The starting design was an antibody Fv that lay across the helices of a HEPN domain-containing protein, touching them mainly through CDR-H3, CDR-L1 and CDR-L3.

Target: MASKELNAAQHAQTAQDFLTASDREFAAGDHLQGSEKLYGAATQAIIALCQQRGWRYKSHRAMQQAVTALAREYDDPFIVSGYDSAQRFHENFFHDNLEDYEIEASRPAVHQFVARLLDILDGGQSGG

Starting design: VH: EVQLVQSGAEVKKPGSSVKVSCKASGGTFRDYIISWVRQAPGQGLEWMGGILPINGTTNYAQKFQGRVTITADESTSTAYMELSSLRSEDTAVYYCARRPLYLYIYDIPSVSWGQGTLVTVSS VL: NFMLTQPHSVSESPGKTVTISCTRSSGIILSLGLYWYQQRPGSAPTTVIYRGSFRPSGVPDRFSGSIDSSSNSASLTISGLKTEDEADYYCQSVGLYTPLGVFGGGTKLTVL

Here is the predicted structure of the unmutated complex.
């Protein structure tokens, strides 16, 4: 029963664990669990960055604002489109509405989004 | 299997420059990061810098900033590292190494290493 | 910029277990960009762990890797030590979309 909030490093590690878990779920044929793990990876990466920056993160609106701000700061519109792809996987968890070819075409975008945010978290290369 | 083949050993005088090549065979060159790593006699591995050939992005270790230039030629699948203003402490084996750009895991990205190029700097 | 700190040397008897640490000085250690290499004298390094905990084909399962985010460190654990494990071991932290790649100072493993 841990009541302490996870810190940015723990959220970043969880994001990475969820990417690995999503690959296992998709390989096992559980595309709904794979989809939710991808969405979870994306949200964990956003939370880590928000904590590092002192930004709000406890609502969908706050996460969307963070994604938009990061895309502008780094002049990288793929940050927004990657997050959109993660949201498609969240919808798939509830509605089972993606075909296999759509899943395979979109999984890389969520991985790229998470990795980009983790590079930013780590003081990585800036577009500005 | 991917092979990285480096240019041959060189003997250089202090103050000169050296340019080492690293040719990759197999695989898609632009999807990989090429790194340059050196190892002085009896010492550890030291990252010098790297390049992402798809867009030409480079990063250099602070120690080598201003002396090292890393380039890549996609048409020949060859990366180059040039180190200028050579000193005796630059005597080392210089390795190129290749790792995949992270996209997502399908099967494996282990780092592939070239065979090493001995550069000897002596007066 | 950051440094990765490893012990200079470790030693242990055949059949026992050794753990080699790799501590990152600033920023956050990321498993997706964390590699371990084995280097025997006169040879180029070979990968024994990639992405924090995965083994390439051909690496025995007695090699394992882990990340401890609270201490900002990675560990390479070798169980059931064999004399052929005697080598230098390096950790490396790489960028996921950038060419960045920082090495630890290396650890000489002696199997006595």
């Amino acid at each position: 029963m841990a009541s302490k909030e996870l810190n940015a490093a723990q959220h970043a590690q969880t994001a990475q664990d969820f990417l690995t878990a999503s690959d296992r779920e998709f390989a096992a044929g559980d595309h709904l669990q794979g989809s939710e793990k991808l969405y979870g990876a994306a949200t964990q990466a956003i939370i880590a960055l928000c904590q590092q920056r002192g930004w709000r993160y406890k609502s969908h609106r706050a996460m969307q604002q963070a994604v938009t701000a990061l895309a502008r700061e780094y002049d990288d519109p793929f940050i927004v489109s990657g997050y959109d792809s993660a949201q498609r996987f969240h919808e798939n968890f509830f509605h089972d509405n993606l075909e296999d070819y759509e899943i395979e075409a979109s999984r890389p975008a969520v991985h790229q989004f998470v990795a980009r945010l983790l590079d930013i978290l780590d003081g990585g290369q800036s577009g500005g | 299997e991917v092979q990285l083949v480096q240019s041959g050993a060189e003997v250089k005088k202090p103050g000169s420059s050296v340019k080492v090549s690293c040719k990759a065979s197999g695989g898609t060159f632009r999807d990989y990061i090429i790194s340059w790593v050196r190892q002085a006699p009896g010492q550890g591995l030291e990252w010098m810098g790297g390049i992402l050939p798809i867009n030409g992005t480079t990063n250099y270790a602070q120690k080598f900033q201003g002396r090292v230039t890393i380039t890549a030629d996609e048409s020949t699948s060859t990366a180059y590292m040039e180190l200028s203003s050579l000193r005796s402490e630059d005597t080392a084996v210089y390795y190129c190494a290749r790792r995949p750009l992270y996209l997502y895991i399908y099967d494996i990205p282990s780092v592939s290493w070239g065979q090493g190029t001995l550069v000897t700097v002596s007066s | 910029n950051f440094m990765l700190t490893q012990p200079h040397s470790v030693s242990e008897s055949p059949g026992k277990t050794v753990t080699i640490s790799c501590t990152r000085s600033s920023g956050i250690i990321l498993s997706l960009g964390l590699y371990w290499y084995q280097q025997r004298p006169g040879s180029a390094p070979t990968t024994v762990i990639y992405r924090g905990s995965f083994r390439p084909s051909g690496v025995p399962d007695r090699f394992s890797g882990s990340i401890d985010s609270s201490s900002n460190s990675a560990s390479l654990t070798i169980s059931g030590l064999k004399t052929e494990d005697e080598a230098d071991y390096y950790c490396q932290s790489v960028g996921l979309y950038t060419p960045l790649g920082v090495f630890g100072g290396g650890t000489k493993l002696t199997v006595l």

All structures and effects on binding described here were computed, not measured. Numbering is sequential along each chain. Binder residues are marked VH or VL, and unmarked residues belong to the target.

In CDR-H3, VH Tyr102 hydrogen-bonded to His111, while VH Tyr104 rested against Arg107, Pro108 and His111. CDR-L1 supplied a salt bridge from VL Arg24 to Asp122, nonpolar contacts through VL Ile28 and VL Leu30, and hydrogen bonds from VL Ser31 to Gln13 and Gln16. In CDR-L3, VL Leu96 and VL Tyr97 covered Ala115 and bonded to Asp119 through their backbones.

## Candidate 1: VH 104 and VL 28

VH Tyr104→Asn/VL Ile28→Val was predicted to impair binding severely. One substitution removed the ring beside Arg107, Pro108 and His111, and the other shortened the side chain touching Ala9 and Leu121. Lost packing was a plausible cause, but no reliable pose emerged to show it.

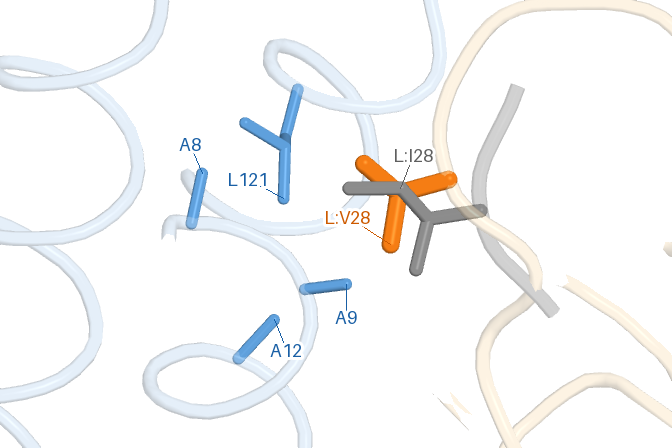
VL Ile28→Val near target Ala9, Ala12 and Leu121, with the old side chain gray, the new one orange and target residues blue. Here and below, any dashes link polar atoms that lie close in one sampled model; only those that persist from model to model count as bonds in the text.

## Candidate 2: VL 31 and VL 96

VL Ser31→Asn/VL Leu96→Arg came out far behind in the prediction and could not be placed with confidence. The serine had bonded to Gln13 and Gln16, and the leucine had covered Ala115 and Leu118, a nonpolar patch probably ill suited to a charge. Either change could have been responsible.

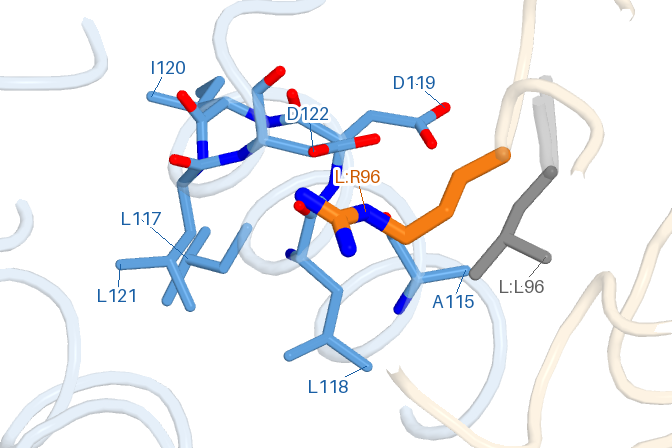
VL Leu96→Arg, laid onto the earlier design's pose, beside target Ala115, Leu118 and Asp119.

## Candidate 3: VH 106 and VL 31

With VH Tyr106→Arg/VL Ser31→Gln, predicted affinity was much higher, and this candidate replaced the starting design as the reference. The glutamine kept the hydrogen bond to Gln13 and the backbone bond to Gln16, while its side chain now lay against Gln16. Neither residue at VH 106 touched the target consistently. The pose also shifted, taking VH Tyr102 from His111 and Ala115 to Gln112. The contacts pointed toward the glutamine, though its contribution was not isolated.

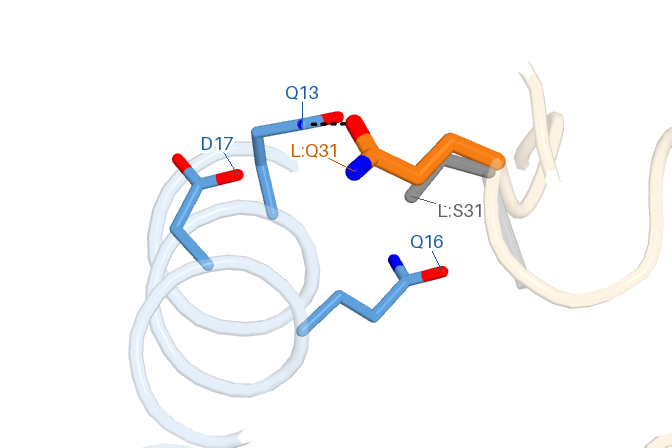
VL Ser31→Gln with target Gln13, Gln16 and Asp17.

## Candidate 4: VH 104 and VL 97

VH Tyr104→Asn/VL Tyr97→His was expected to hurt binding. In a shifted pose, the asparagine reached His111 but no longer Arg107 or Pro108. The histidine still touched Gln112, without the tyrosine's hydrogen bond to it. Each smaller side chain thus gave up something that may have mattered.

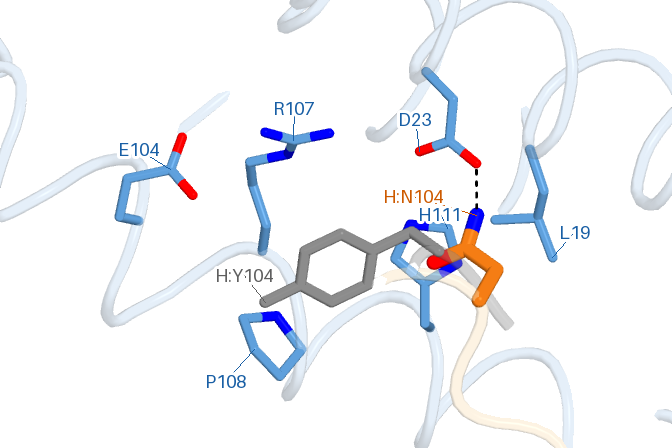
VH Tyr104→Asn with target Arg107, Pro108 and His111.

## Candidate 5: VH 104 and VL 96

Predicted affinity was far lower for VH Tyr104→Asp/VL Leu96→Val. A small acid replaced the aromatic ring, and a shorter, β-branched residue replaced the leucine over Ala115 and Leu118. Both may have covered the target less well, although the modelled complex was too uncertain to tell.

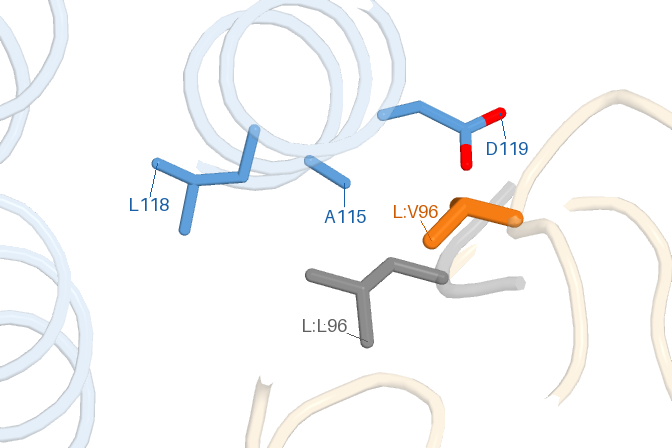
VL Leu96→Val beside target Ala115, Leu118 and Asp119.

## Candidate 6: VL 28 and VL 95

VL Ile28→Phe/VL Gly95→Glu fell far behind the reference in the prediction. The phenylalanine preserved contact with Ala9 and Leu121 and added a backbone bond to Asp122. Where the glycine had only grazed Asp119, however, the glutamate pressed one negative charge against another. VH Tyr104 also lost Arg107, and VL Tyr97 lost its bond to Gln112. Repulsion was the likeliest explanation, though the bulkier ring could have contributed.

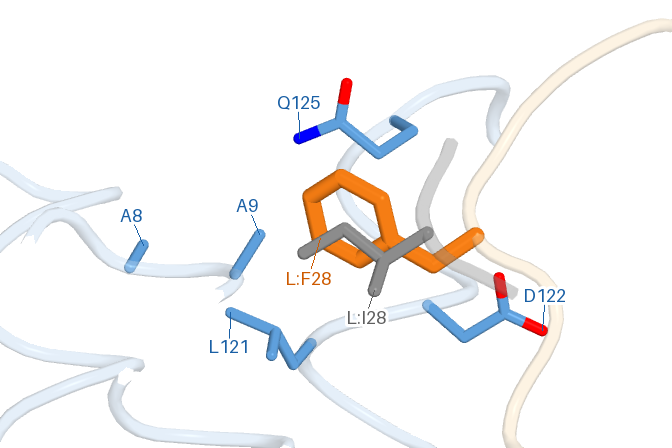
VL Ile28→Phe among target Ala9, Leu121 and Asp122.

## Candidate 7: VL 31

On its own, VL Gln31→Phe was predicted to impair binding. The ring spread over Gln13, Gln16 and Asp17, and the backbone bond to Gln16 survived, but the hydrogen bond to Gln13 was gone. This polar patch apparently valued a hydrogen-bonding partner above added nonpolar surface.

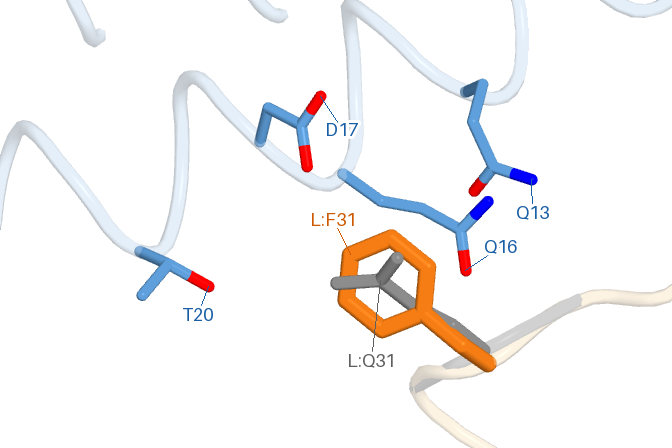
VL Gln31→Phe with target Gln13, Gln16, Asp17 and Thr20.

## Candidate 8: VL 98

VL Thr98→Trp came out ahead in the prediction and became the reference. The threonine had scarcely reached Asp119, whereas the tryptophan made a backbone bond to it and lay along Gln125, Ser126 and Gly127. Nearby, VL Tyr97 exchanged Gln112 for Arg116. VL Ile28 gained a backbone bond to Asp122 and VL Gln31 a further bond to Gln16, so the benefit may have been spread across the interface.

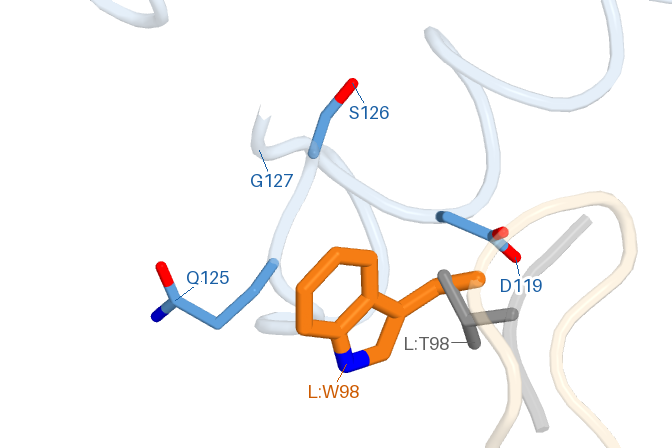
VL Thr98→Trp beside target Asp119, Gln125, Ser126 and Gly127.

## Candidate 9: VH 103 and VL 32

VH Leu103→Pro/VL Leu32→Trp was expected to hurt binding badly, and it yielded no dependable pose. VH Leu103 had only brushed the target, but proline restricts a loop and removes a backbone hydrogen-bond donor. VL Leu32 had sat against Gln16 and bonded to it through the backbone, leaving perhaps too little room for tryptophan. The two effects could not be separated.

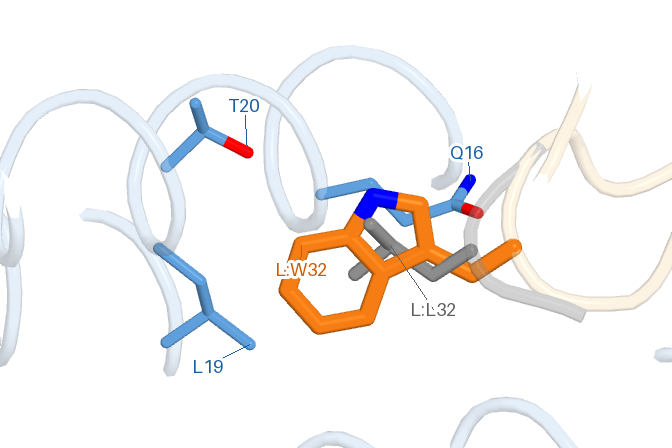
VL Leu32→Trp near target Gln16, Leu19 and Thr20.

## Candidate 10: VH 106 and VL 31

VH Arg106→Tyr/VL Gln31→Arg was predicted to improve binding and was carried forward as the reference. The glutamine had by then been hydrogen-bonding to Gln16 and Asp17. Arginine formed a salt bridge with Asp17 and bonded to Thr20 and the backbone of Gln16. The restored VH Tyr106, unlike the arginine it replaced, settled against Asp23 and Arg24, with a backbone bond to Asp23. VH Leu103 also engaged Leu19 and His111. Either substitution, or both, could have supplied the gain.

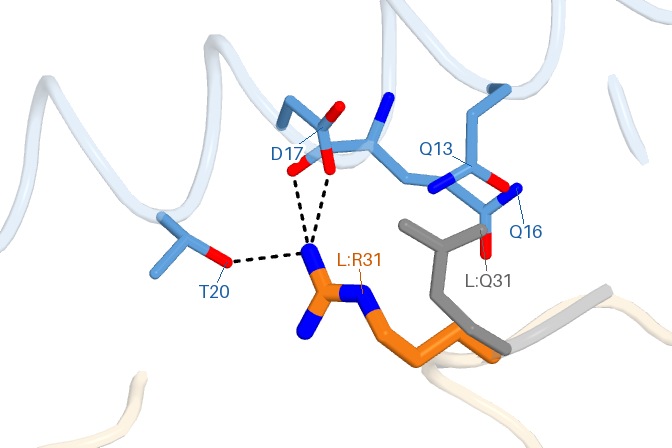
VL Gln31→Arg with target Gln16, Asp17 and Thr20.

## Candidate 11: VL 96

After VL Leu96→Met, predicted affinity was lower. Methionine retained the contacts with Ala115 and Leu118 and the backbone bond to Asp119, and it added packing against Asp119. The contacts did not explain the loss, though ordering a more flexible side chain may have carried a cost.

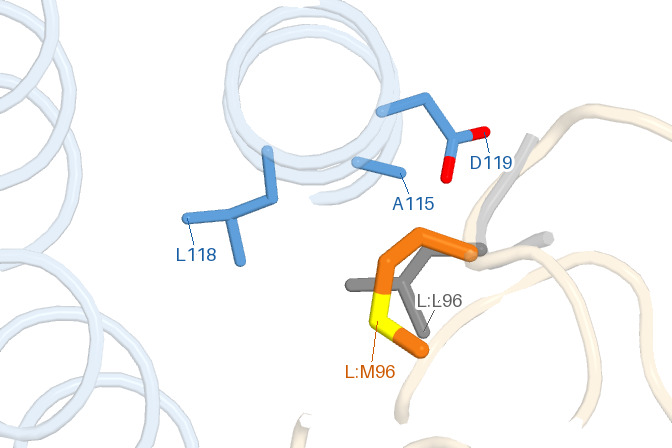
VL Leu96→Met beside target Ala115, Leu118 and Asp119.

## Candidate 12: VL 27 and VL 97

The prediction put VL Gly27→Ser/VL Tyr97→Asn far behind. Serine, like glycine, hardly met Asp122. The asparagine kept the backbone bond to Asp119 but surrendered the tyrosine's packing against Ala115 and Arg116 and its hydrogen bond to Arg116. The pose shifted and CDR-H3 contacts rearranged. Loss of the tyrosine seemed the more probable cause, although replacing a glycine can also strain a loop.

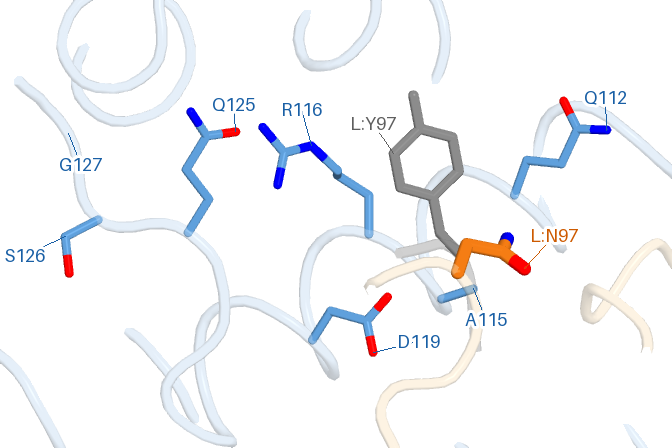
VL Tyr97→Asn with target Gln112, Ala115, Arg116 and Asp119.

## Candidate 13: VL 31

VL Arg31→Asn alone was predicted to impair binding greatly, leaving no trustworthy pose. A short, neutral amide could not reproduce the salt bridge to Asp17 and probably fell short of Thr20. Length and charge were not the whole explanation, since serine had been accommodated here, whereas neither candidate carrying asparagine at this position could be placed.

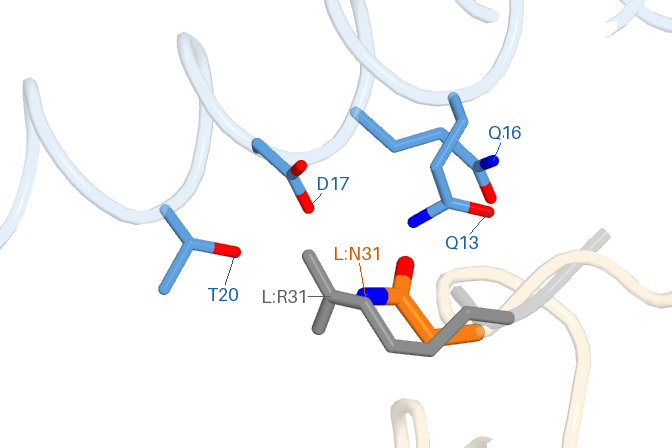
VL Arg31→Asn near target Gln16, Asp17 and Thr20.

## Candidate 14: VH 100 and VL 98

VH Pro100→Ser/VL Trp98→Asn left predicted affinity essentially unchanged, and the reference was retained. Neither residue at VH 100 made lasting contact. In the reference, the tryptophan held only its backbone bond to Asp119, which asparagine preserved while also resting against that residue. This suggested that the bond mattered more than the indole ring.

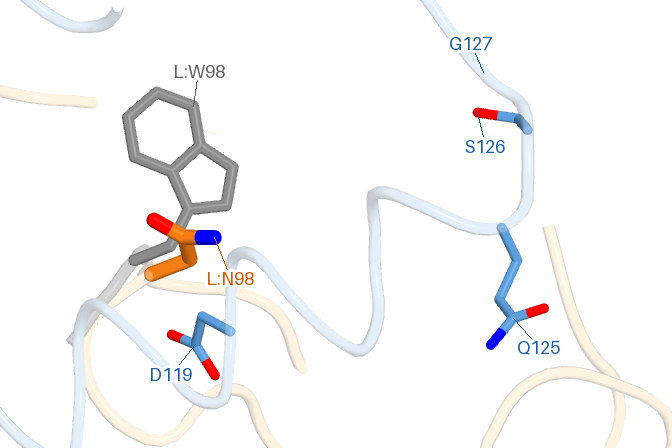
VL Trp98→Asn beside target Asp119, Gln125, Ser126 and Gly127.

## The resulting design and the target's preferences

Candidate 10 was the best overall, far ahead of the starting design in the prediction. Its net substitutions were VL Ser31→Arg/VL Thr98→Trp, and its interface was modelled with confidence.

Final design: VH: EVQLVQSGAEVKKPGSSVKVSCKASGGTFRDYIISWVRQAPGQGLEWMGGILPINGTTNYAQKFQGRVTITADESTSTAYMELSSLRSEDTAVYYCARRPLYLYIYDIPSVSWGQGTLVTVSS VL: NFMLTQPHSVSESPGKTVTISCTRSSGIILRLGLYWYQQRPGSAPTTVIYRGSFRPSGVPDRFSGSIDSSSNSASLTISGLKTEDEADYYCQSVGLYWPLGVFGGGTKLTVL

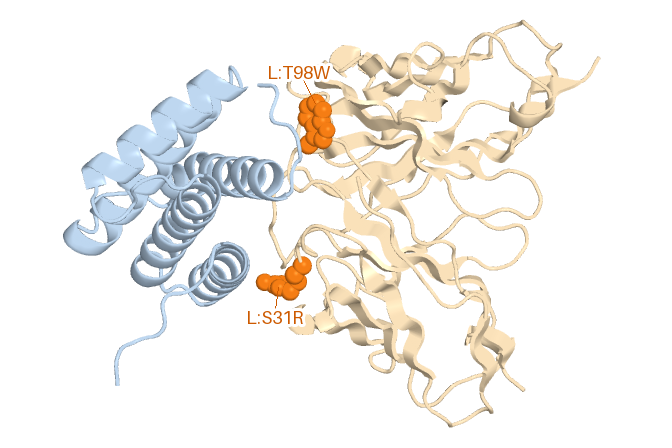
The whole final complex, with the target pale blue, the binder pale orange and the side chains that differ from the start as orange spheres.

The predictions favored a long hydrogen-bond donor at VL 31, facing Gln16, Asp17 and Thr20, with arginine in the best design. They favored leucine at VL 96 over Ala115 and Leu118, and backbone bonds from VL 96–98 to Asp119, with either tryptophan or asparagine at VL 98. Paired substitutions supported tyrosines at VL 97, against Ala115 and Arg116, and at VH 104, against Arg107 and His111. VH Tyr106 beside Asp23 and the salt bridge from VL Arg24 to Asp122 extended this interface, though neither was tested alone.

The predictions disfavored phenylalanine or asparagine at VL 31 and even the conservative methionine at VL 96. Less certainly, because these changes came in pairs, they argued against an acid at VL 95 beside Asp119, smaller residues at VH 104 or VL 97, proline at VH 103 and added bulk at VL 32.